# Fitting a helical minibinder to a nuclear transport factor 2 family protein

The surface this binder covers is built from two helical stretches of its target, a nuclear transport factor 2 family protein, and the loops that follow them. It mixes leucines and phenylalanines with small glycines and alanines, a few polar side chains and an aspartate. The binder is a 75-residue minibinder with three helices. All structures and binding changes described here are computed predictions, not laboratory observations.

Target sequence: MGAEENVELVRRGYEAFNSGDLAALSELFAEDAVWYVAGSGVLSGTKQGRDAILAYFGELATRSQGSFKATVHDVVGGEDHTIAIQQSHAEANGKTLDLGTAISFVLRDGKVVEGKEFFEDTAIADSFWT

Starting binder: PSAFEVAEEDFKEASPMGKIAVHGAAITLRENLRKLRDGGDLSEDERAEARQLIVDAVNAIFMFLPRLRRRVLGN

Co-folded model of the target and the binder:
């Protein structure tokens, strides 16, 4: 796929996530996709496989008591990687998350095979997620 | 109505994040139930962790499916 198609696929992924479209969200990922979350908090580390990635997204929703939102600022693509720049927002347990995040995607055959989340400050993420 | 029918209707009305939460919790629940069923060589610590993950998953489902919670728990 070309860079423009990859950017559109990633943008549609954010729409699916933010609208709870589980079919579209599941279809986005290769079955053996890998996802990496920066930091050393409870959600940090490698999620191996589509099911593990979807379970991780469930944890974002559950631990934020349903408030989690990823606002996309930009998606830019090359042939090898597609980069999304987003702001993550959540409120739970008397705390507020407001965190800049970049996600690097590798897409193959119209599906995400790898994603890496990079945070503005991992201490902010580690502190919020309990 | 059955608990299944209640859950199905409750899920249709769930928020976007509620749907994601319930779907993810269902994955965690099924995986850990399978692990306890099939994992004859798990340590006691590993079994306790799987049991806790199951409890957490059920609690998450009830958090986002309140009609199901009332049907099953009465509250």
């Amino acid at each position: 796929m070309g860079a423009e198609e990859n950017v559109e696929l990633v943008r549609r992924g954010y729409e699916a996530f933010n609208s709870g479209d589980l079919a579209a969200l599941s279809e986005l990922f290769a079955e053996d996709a890998v996802w990496y979350v920066a930091g050393s908090g409870v959600l940090s580390g490698t999620k191996q496989g589509r099911d593990a990635i979807l379970a991780y997204f469930g944890e974002l929703a559950t631990r934020s008591q349903g408030s989690f939102k990823a606002t996309v600022h930009d998606v830019v693509g090359g042939e090898d990687h597609t980069i999304a720049i987003q702001q993550s927002h959540a409120e739970a347990n008397g705390k507020t998350l407001d965190l800049g995040t970049a996600i690097s995607f590798v897409l193959r055959d119209g599906k995400v095979v790898e994603g890496k989340e990079f945070f503005e400050d991992t201490a902010i993420a580690d502190s919020f997620w309990t | 109505p059955s608990a299944f029918e209640v859950a199905e209707e409750d899920f249709k009305e769930a928020s976007p994040m509620g749907k994601i939460a319930v779907h993810g919790a269902a994955i965690t629940l099924r995986e850990n139930l399978r692990k306890l069923r099939d994992g004859g060589d798990l340590s006691e610590d590993e079994r306790a962790e799987a049991r806790q993950l199951i409890v957490d998953a059920v609690n998450a489902i009830f958090m986002f499916l309140p009609r199901l919670r009332r049907r099953v728990l009465g509250n």

The binder's second helix makes most of the contact, through P16, M17, I20, A21, H23 and I27. Its first helix adds F11, and its third adds A60 and F64. Each round mutates the baseline, meaning the best design so far.

## The flanking helices

Round 1 makes L53K and M63Q in the binder's third helix, producing far looser predicted binding than the baseline. L53 has no steady contact with the target, and M63 only grazes target T62 and Q65, yet the variant cannot be placed on the target with confidence. Swapping two hydrophobic side chains for polar ones may disturb the binder's own packing, though neither mutation can be blamed separately. Both are dropped.

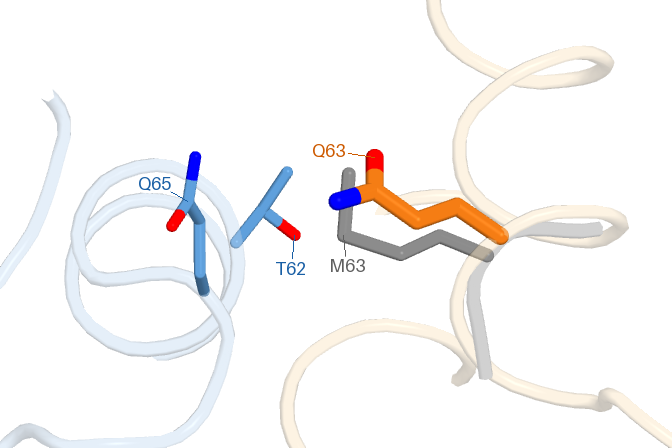
M63Q near target T62 and Q65, with the variant laid onto the earlier pose, the old side chain in gray, the new one in orange and target residues in blue. Here and below, any dashes link polar atoms that lie close in one sampled model; some don't hold up in repeat predictions, and the text doesn't count them.

In round 2, E9A leaves the binder's modelled hold about as it was. This first-helix position makes no lasting contact with the target as either glutamate or alanine, so its charge seems dispensable. The baseline keeps E9.

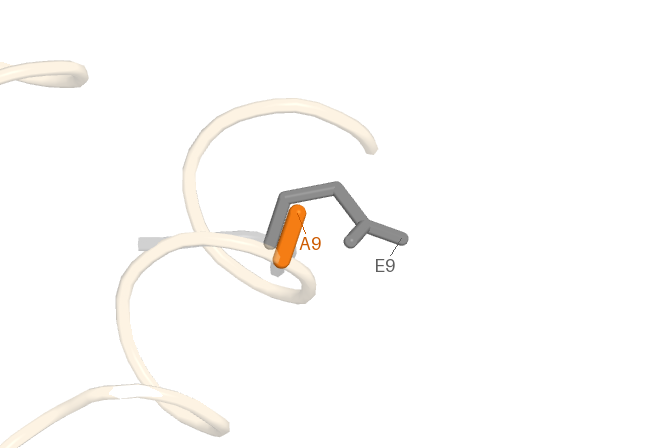
E9A, with no target residue close enough to draw.

## The face of the second helix

Round 3 pairs A21K with M63I, and in this variant the predicted bond is much weaker than in the baseline. Binder A21 normally rests against target A61, one small side chain meeting another. After the mutations, no reliable bound arrangement emerges. A long, charged lysine plausibly lacks room here, although the branched isoleucine at binder position 63 could also contribute.

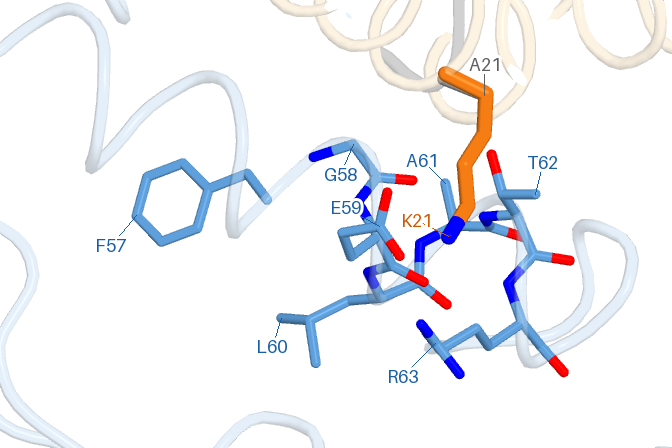
A21K laid onto the earlier pose, beside target residues F57 through R63.

With I20T and A60L in round 4, the binder is expected to hold the target far less firmly. In the baseline, binder I20 nestles against target F17, G20 and F57, while binder A60 meets target T62. The variant sits in a different pose, where neither new residue keeps a steady contact. Threonine offers the aromatic rings less hydrophobic surface, and leucine needs more space than alanine, so either could drive the shift.

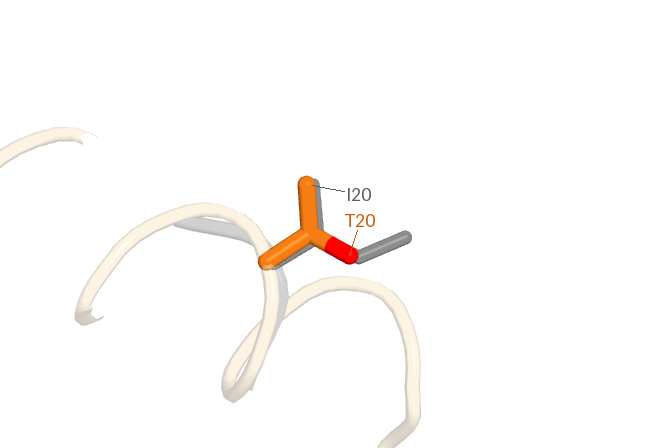
I20T with the old binder laid onto the new pose and no target residue close enough to draw.

Round 5 tries I27K, and its effect on predicted binding is strongly negative. Binder I27 lies against target D51 and L54. A lysine might look like a natural partner for that aspartate, but the variant has no convincing pose. The likely lesson is that nonpolar packing against the target's leucine matters more here than the chance of a salt bridge.

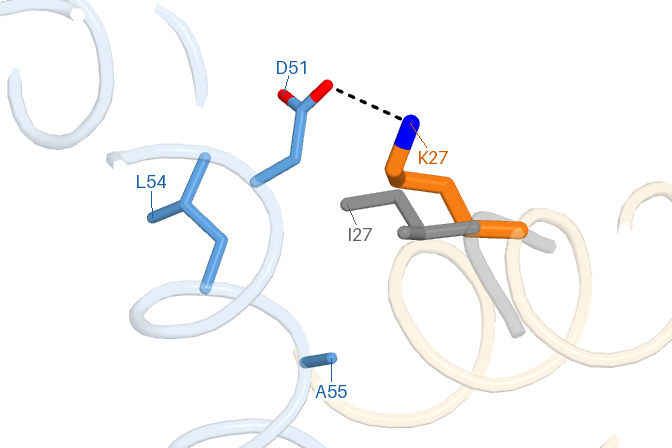
I27K with target D51, L54 and A55.

Round 6 combines A21F and H23I, which produce much looser computed binding than the baseline. Binder A21 starts against target A61, and binder H23 against target L22 and L54. Afterwards, the binder's placement is uncertain. Isoleucine seems a reasonable neighbor for leucines, whereas a phenyl ring could crowd the alanine's spot, but this round cannot separate the two. The starting design remains the baseline.

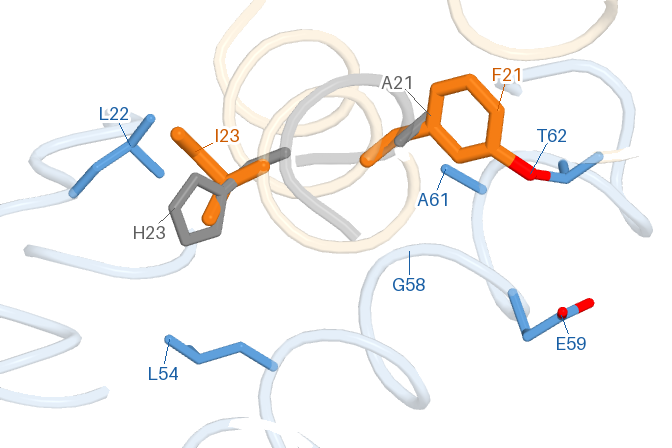
A21F and H23I among target L22, L54, G58, A61 and T62.

## The first helix and its neighbors

Round 7 tests D10E, and in this variant the predicted bond is stronger than in the baseline. The mutation keeps the negative charge and lengthens a first-helix side chain by one carbon. Neither version steadily touches the target, so contacts do not explain the gain. Glutamate generally suits helices better than aspartate and may steady the binder's fold. D10E is carried forward.

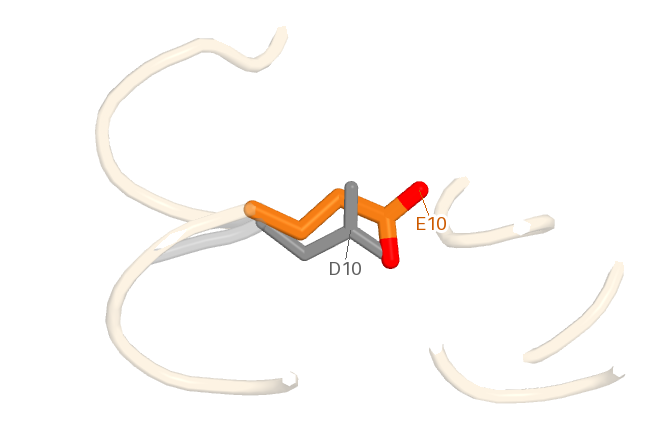
D10E, with no target residue near enough to show.

With M17V and I27L in round 8, the modelled binder holds the target less firmly. Binder M17 reaches target F17, A61, G66 and F68, but the shorter valine retains only A61 and G66. Leucine at binder position 27 keeps the same partners as isoleucine, target D51 and L54. Elsewhere, binder A21 loses target A61, binder F64 loses target Q65, and binder E31 no longer sits close to the like-charged target D51. Losing the aromatic contacts is a plausible cause of the decline, though M17V is not tested alone. Neither mutation is kept.

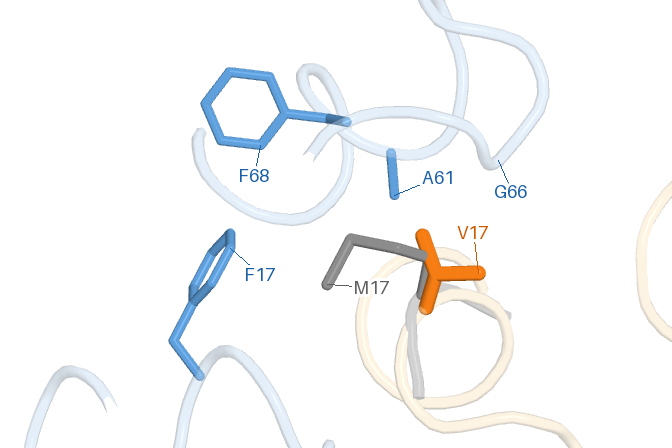
M17V with target F17, A61, G66 and F68.

Round 9 brings E8A in the first helix and V58T in the third, and their joint effect on predicted binding is positive. Neither position has a steady target contact before or after, and a contact between binder I20 and target L25 disappears. The interface therefore offers no clear explanation. Alanine's preference for helices might help, but the credit belongs to the pair. Both join D10E in the baseline.

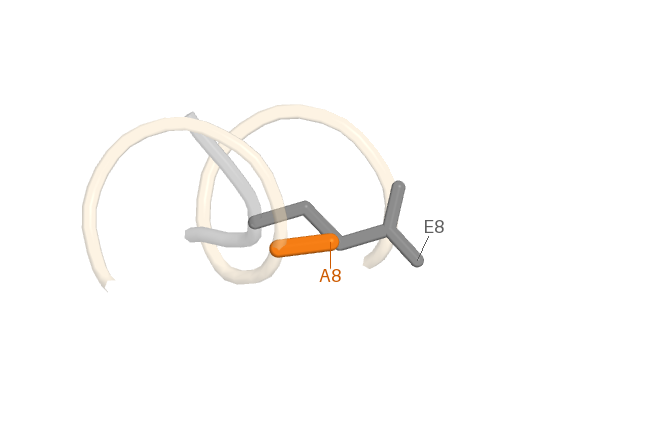
E8A, with no target residue within drawing range.

In round 10, F11L produces predicted binding roughly equivalent to the baseline's. Binder F11 leans on target L22, a contact the smaller leucine does not maintain. Meanwhile, binder K19 picks up target G20 and L22, and binder I20 regains target L25. These additions may offset the missing ring. The baseline retains F11.

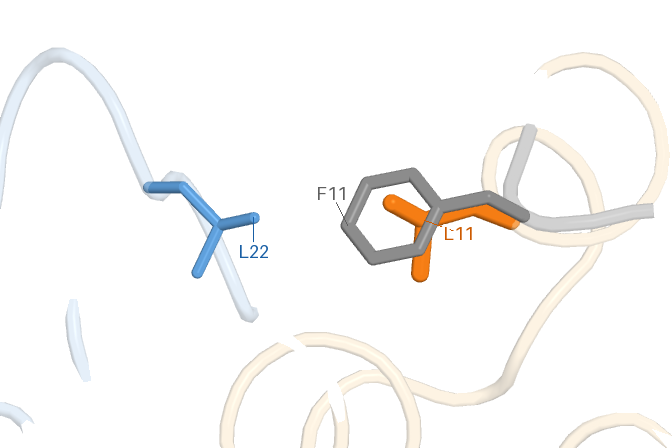
F11L beside target L22.

## Small residues along the second helix

Round 11's G24K leaves the binder's computed hold far looser than the baseline's. Binder G24 only brushes target L54, A55 and G58, and the lysine variant finds no dependable pose. Light contact can look like an invitation to add a side chain. Here it more probably means that the helices pass so closely that a long one cannot fit.

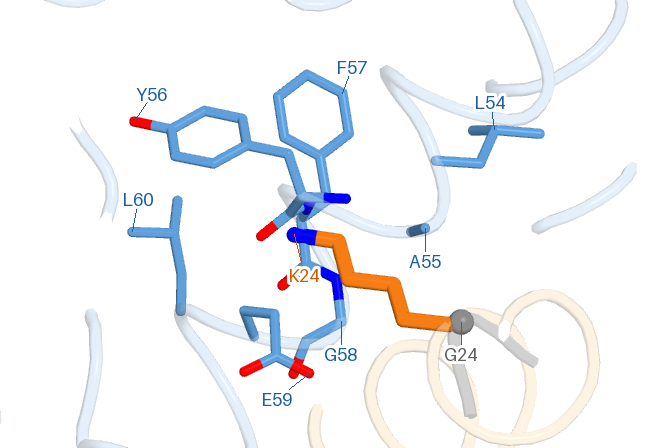
G24K laid onto the earlier pose, alongside target residues L54 through L60.

Round 12 joins P16V with A21L, and in this variant the expected bond is far weaker than in the baseline. The original binder residues touch target S19 and A61, respectively, but the variant's position is too uncertain to assign contacts. Leucine, like lysine and phenylalanine before it, adds bulk at binder position 21. That fits a crowding explanation, although losing the proline may carry its own cost.

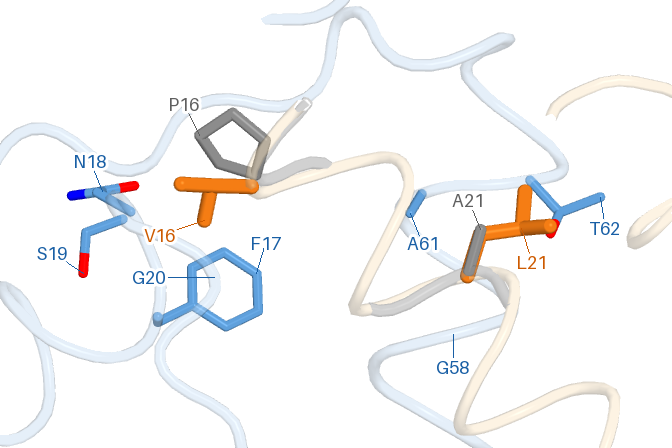
A21L and P16V laid onto the earlier pose, near target residues including S19, G58, A61 and T62.

## Around the target's T62

With M63R and F64Y in round 13, the binder is predicted to hold the target less firmly. Binder F64 lies against target T62, Q65 and G66, and tyrosine trades that packing for a hydrogen bond to the G66 backbone. Arginine at binder position 63 settles against target Q65, which methionine only skims.

Farther away, binder I27 gains target A55 and binder R30 forms a salt bridge with target D51, while binder A60 loses target T62. Polar groups must shed water to pair up, so the new bonds may not repay the lost packing. The share of each mutation is unknown, and both are discarded.

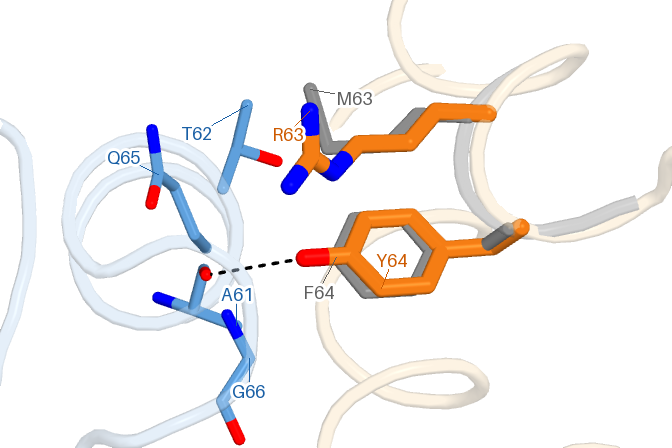
F64Y and M63R with target A61, T62, Q65 and G66.

Round 14 makes A21Q alone, and the effect on modelled binding is strongly negative. Glutamine keeps alanine's contact with target A61, adds target T62 and hydrogen-bonds to that threonine's backbone. Binder I20 also picks up target L25, but binder F64 loses its contact with target T62. The larger side chain may wedge into a close fit at its neighbor's expense. Position 21 can thus cause a large predicted loss by itself, even while gaining contacts.

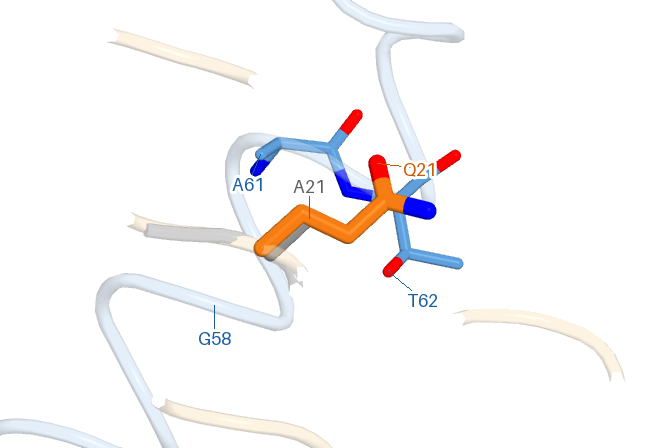
A21Q with target G58, A61 and T62.

In round 15, A60S produces about the same predicted binding as the baseline. Serine sits against target T62 just as alanine does, suggesting that this third-helix position accepts a hydroxyl group on a small side chain. The baseline keeps A60.

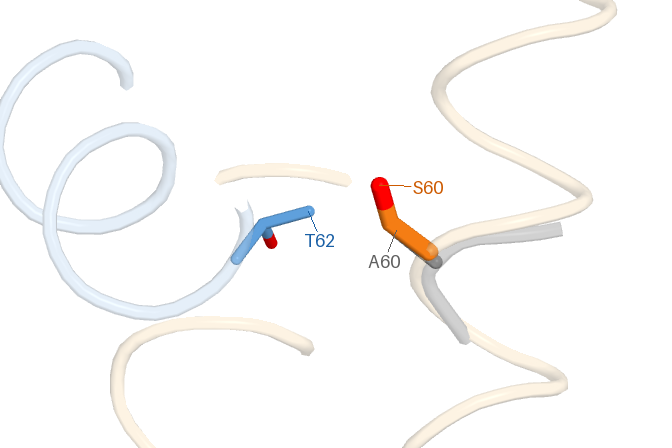
A60S beside target T62.

## Around the target's S19 and G20

Round 16's P16A leaves the predicted hold looser than the baseline's. Both residues touch target S19, so the contacts alone do not account for the difference. Proline sits at the start of the binder's second helix, where its rigid ring may help set the backbone for the residues that follow. The proline stays.

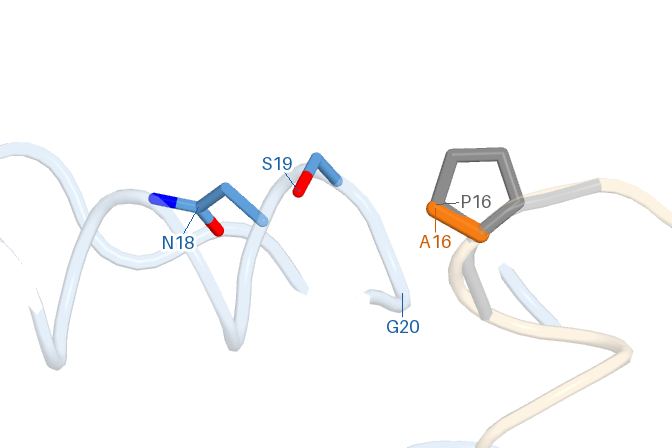
P16A with target N18, S19 and G20.

Round 17 combines F11K and I20T, and in this variant the computed bond is much weaker than in the baseline. Binder F11 originally meets target L22, and binder I20 fits against target F17, G20, F57 and A61. With both made polar, no trustworthy pose remains. Since F11L was tolerated and I20T also featured in round 4, suspicion falls on the threonine, but a lysine at position 11 could be harmful too. Neither is kept.

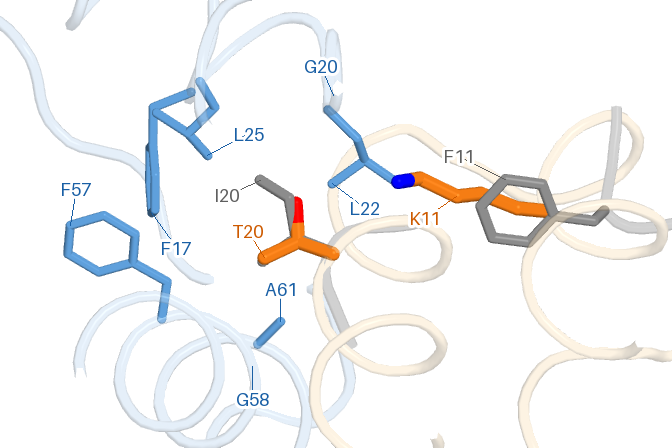
I20T and F11K laid onto the earlier pose, near target residues including F17, G20, L22, F57 and A61.

## The whole interface

The best design is the round 9 baseline, carrying E8A, D10E and V58T: PSAFEVAAEEFKEASPMGKIAVHGAAITLRENLRKLRDGGDLSEDERAEARQLIVDATNAIFMFLPRLRRRVLGN

Its predicted binding is far better than the starting design's, and its interface is modelled with confidence. None of the retained mutations steadily touches the target, which suggests that they act indirectly, perhaps through the binder's shape or stability.

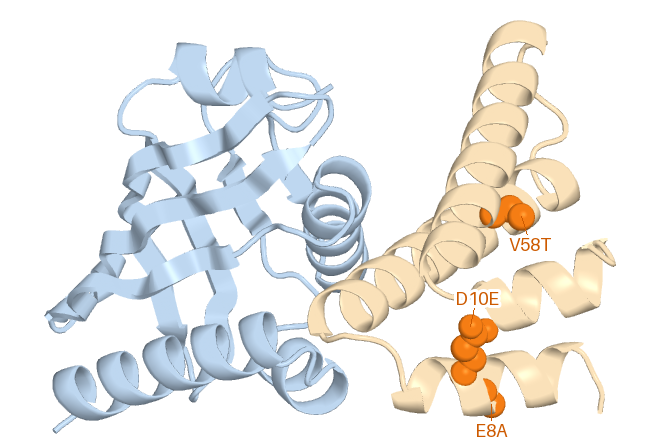
The whole final complex, with the target in pale blue, the binder in pale orange and side chains that differ from the start as orange spheres.

For this target, the predictions favor a mostly hydrophobic, closely fitted second helix. Binder position 17 appears to need a long nonpolar side chain that reaches target F17 and F68, and position 20 a hydrophobe against target F17 and F57, though both readings come from paired mutations. Binder position 27 favors isoleucine over lysine beside target D51 and L54, and position 16 favors proline over alanine. Binder H23 spans target L22 and L54.

On the flanking helices, the favored design keeps binder F64 against target T62, Q65 and G66. There is some freedom at binder position 60, which accepts alanine or serine, and at position 11, which accepts phenylalanine or leucine.

Above all, the predictions favor keeping binder A21 and G24 small. They argue against adding bulk there, and against trading snug packing for an extra hydrogen bond or salt bridge. With that face preserved, modest changes away from the contact surface are the most promising source of predicted gains.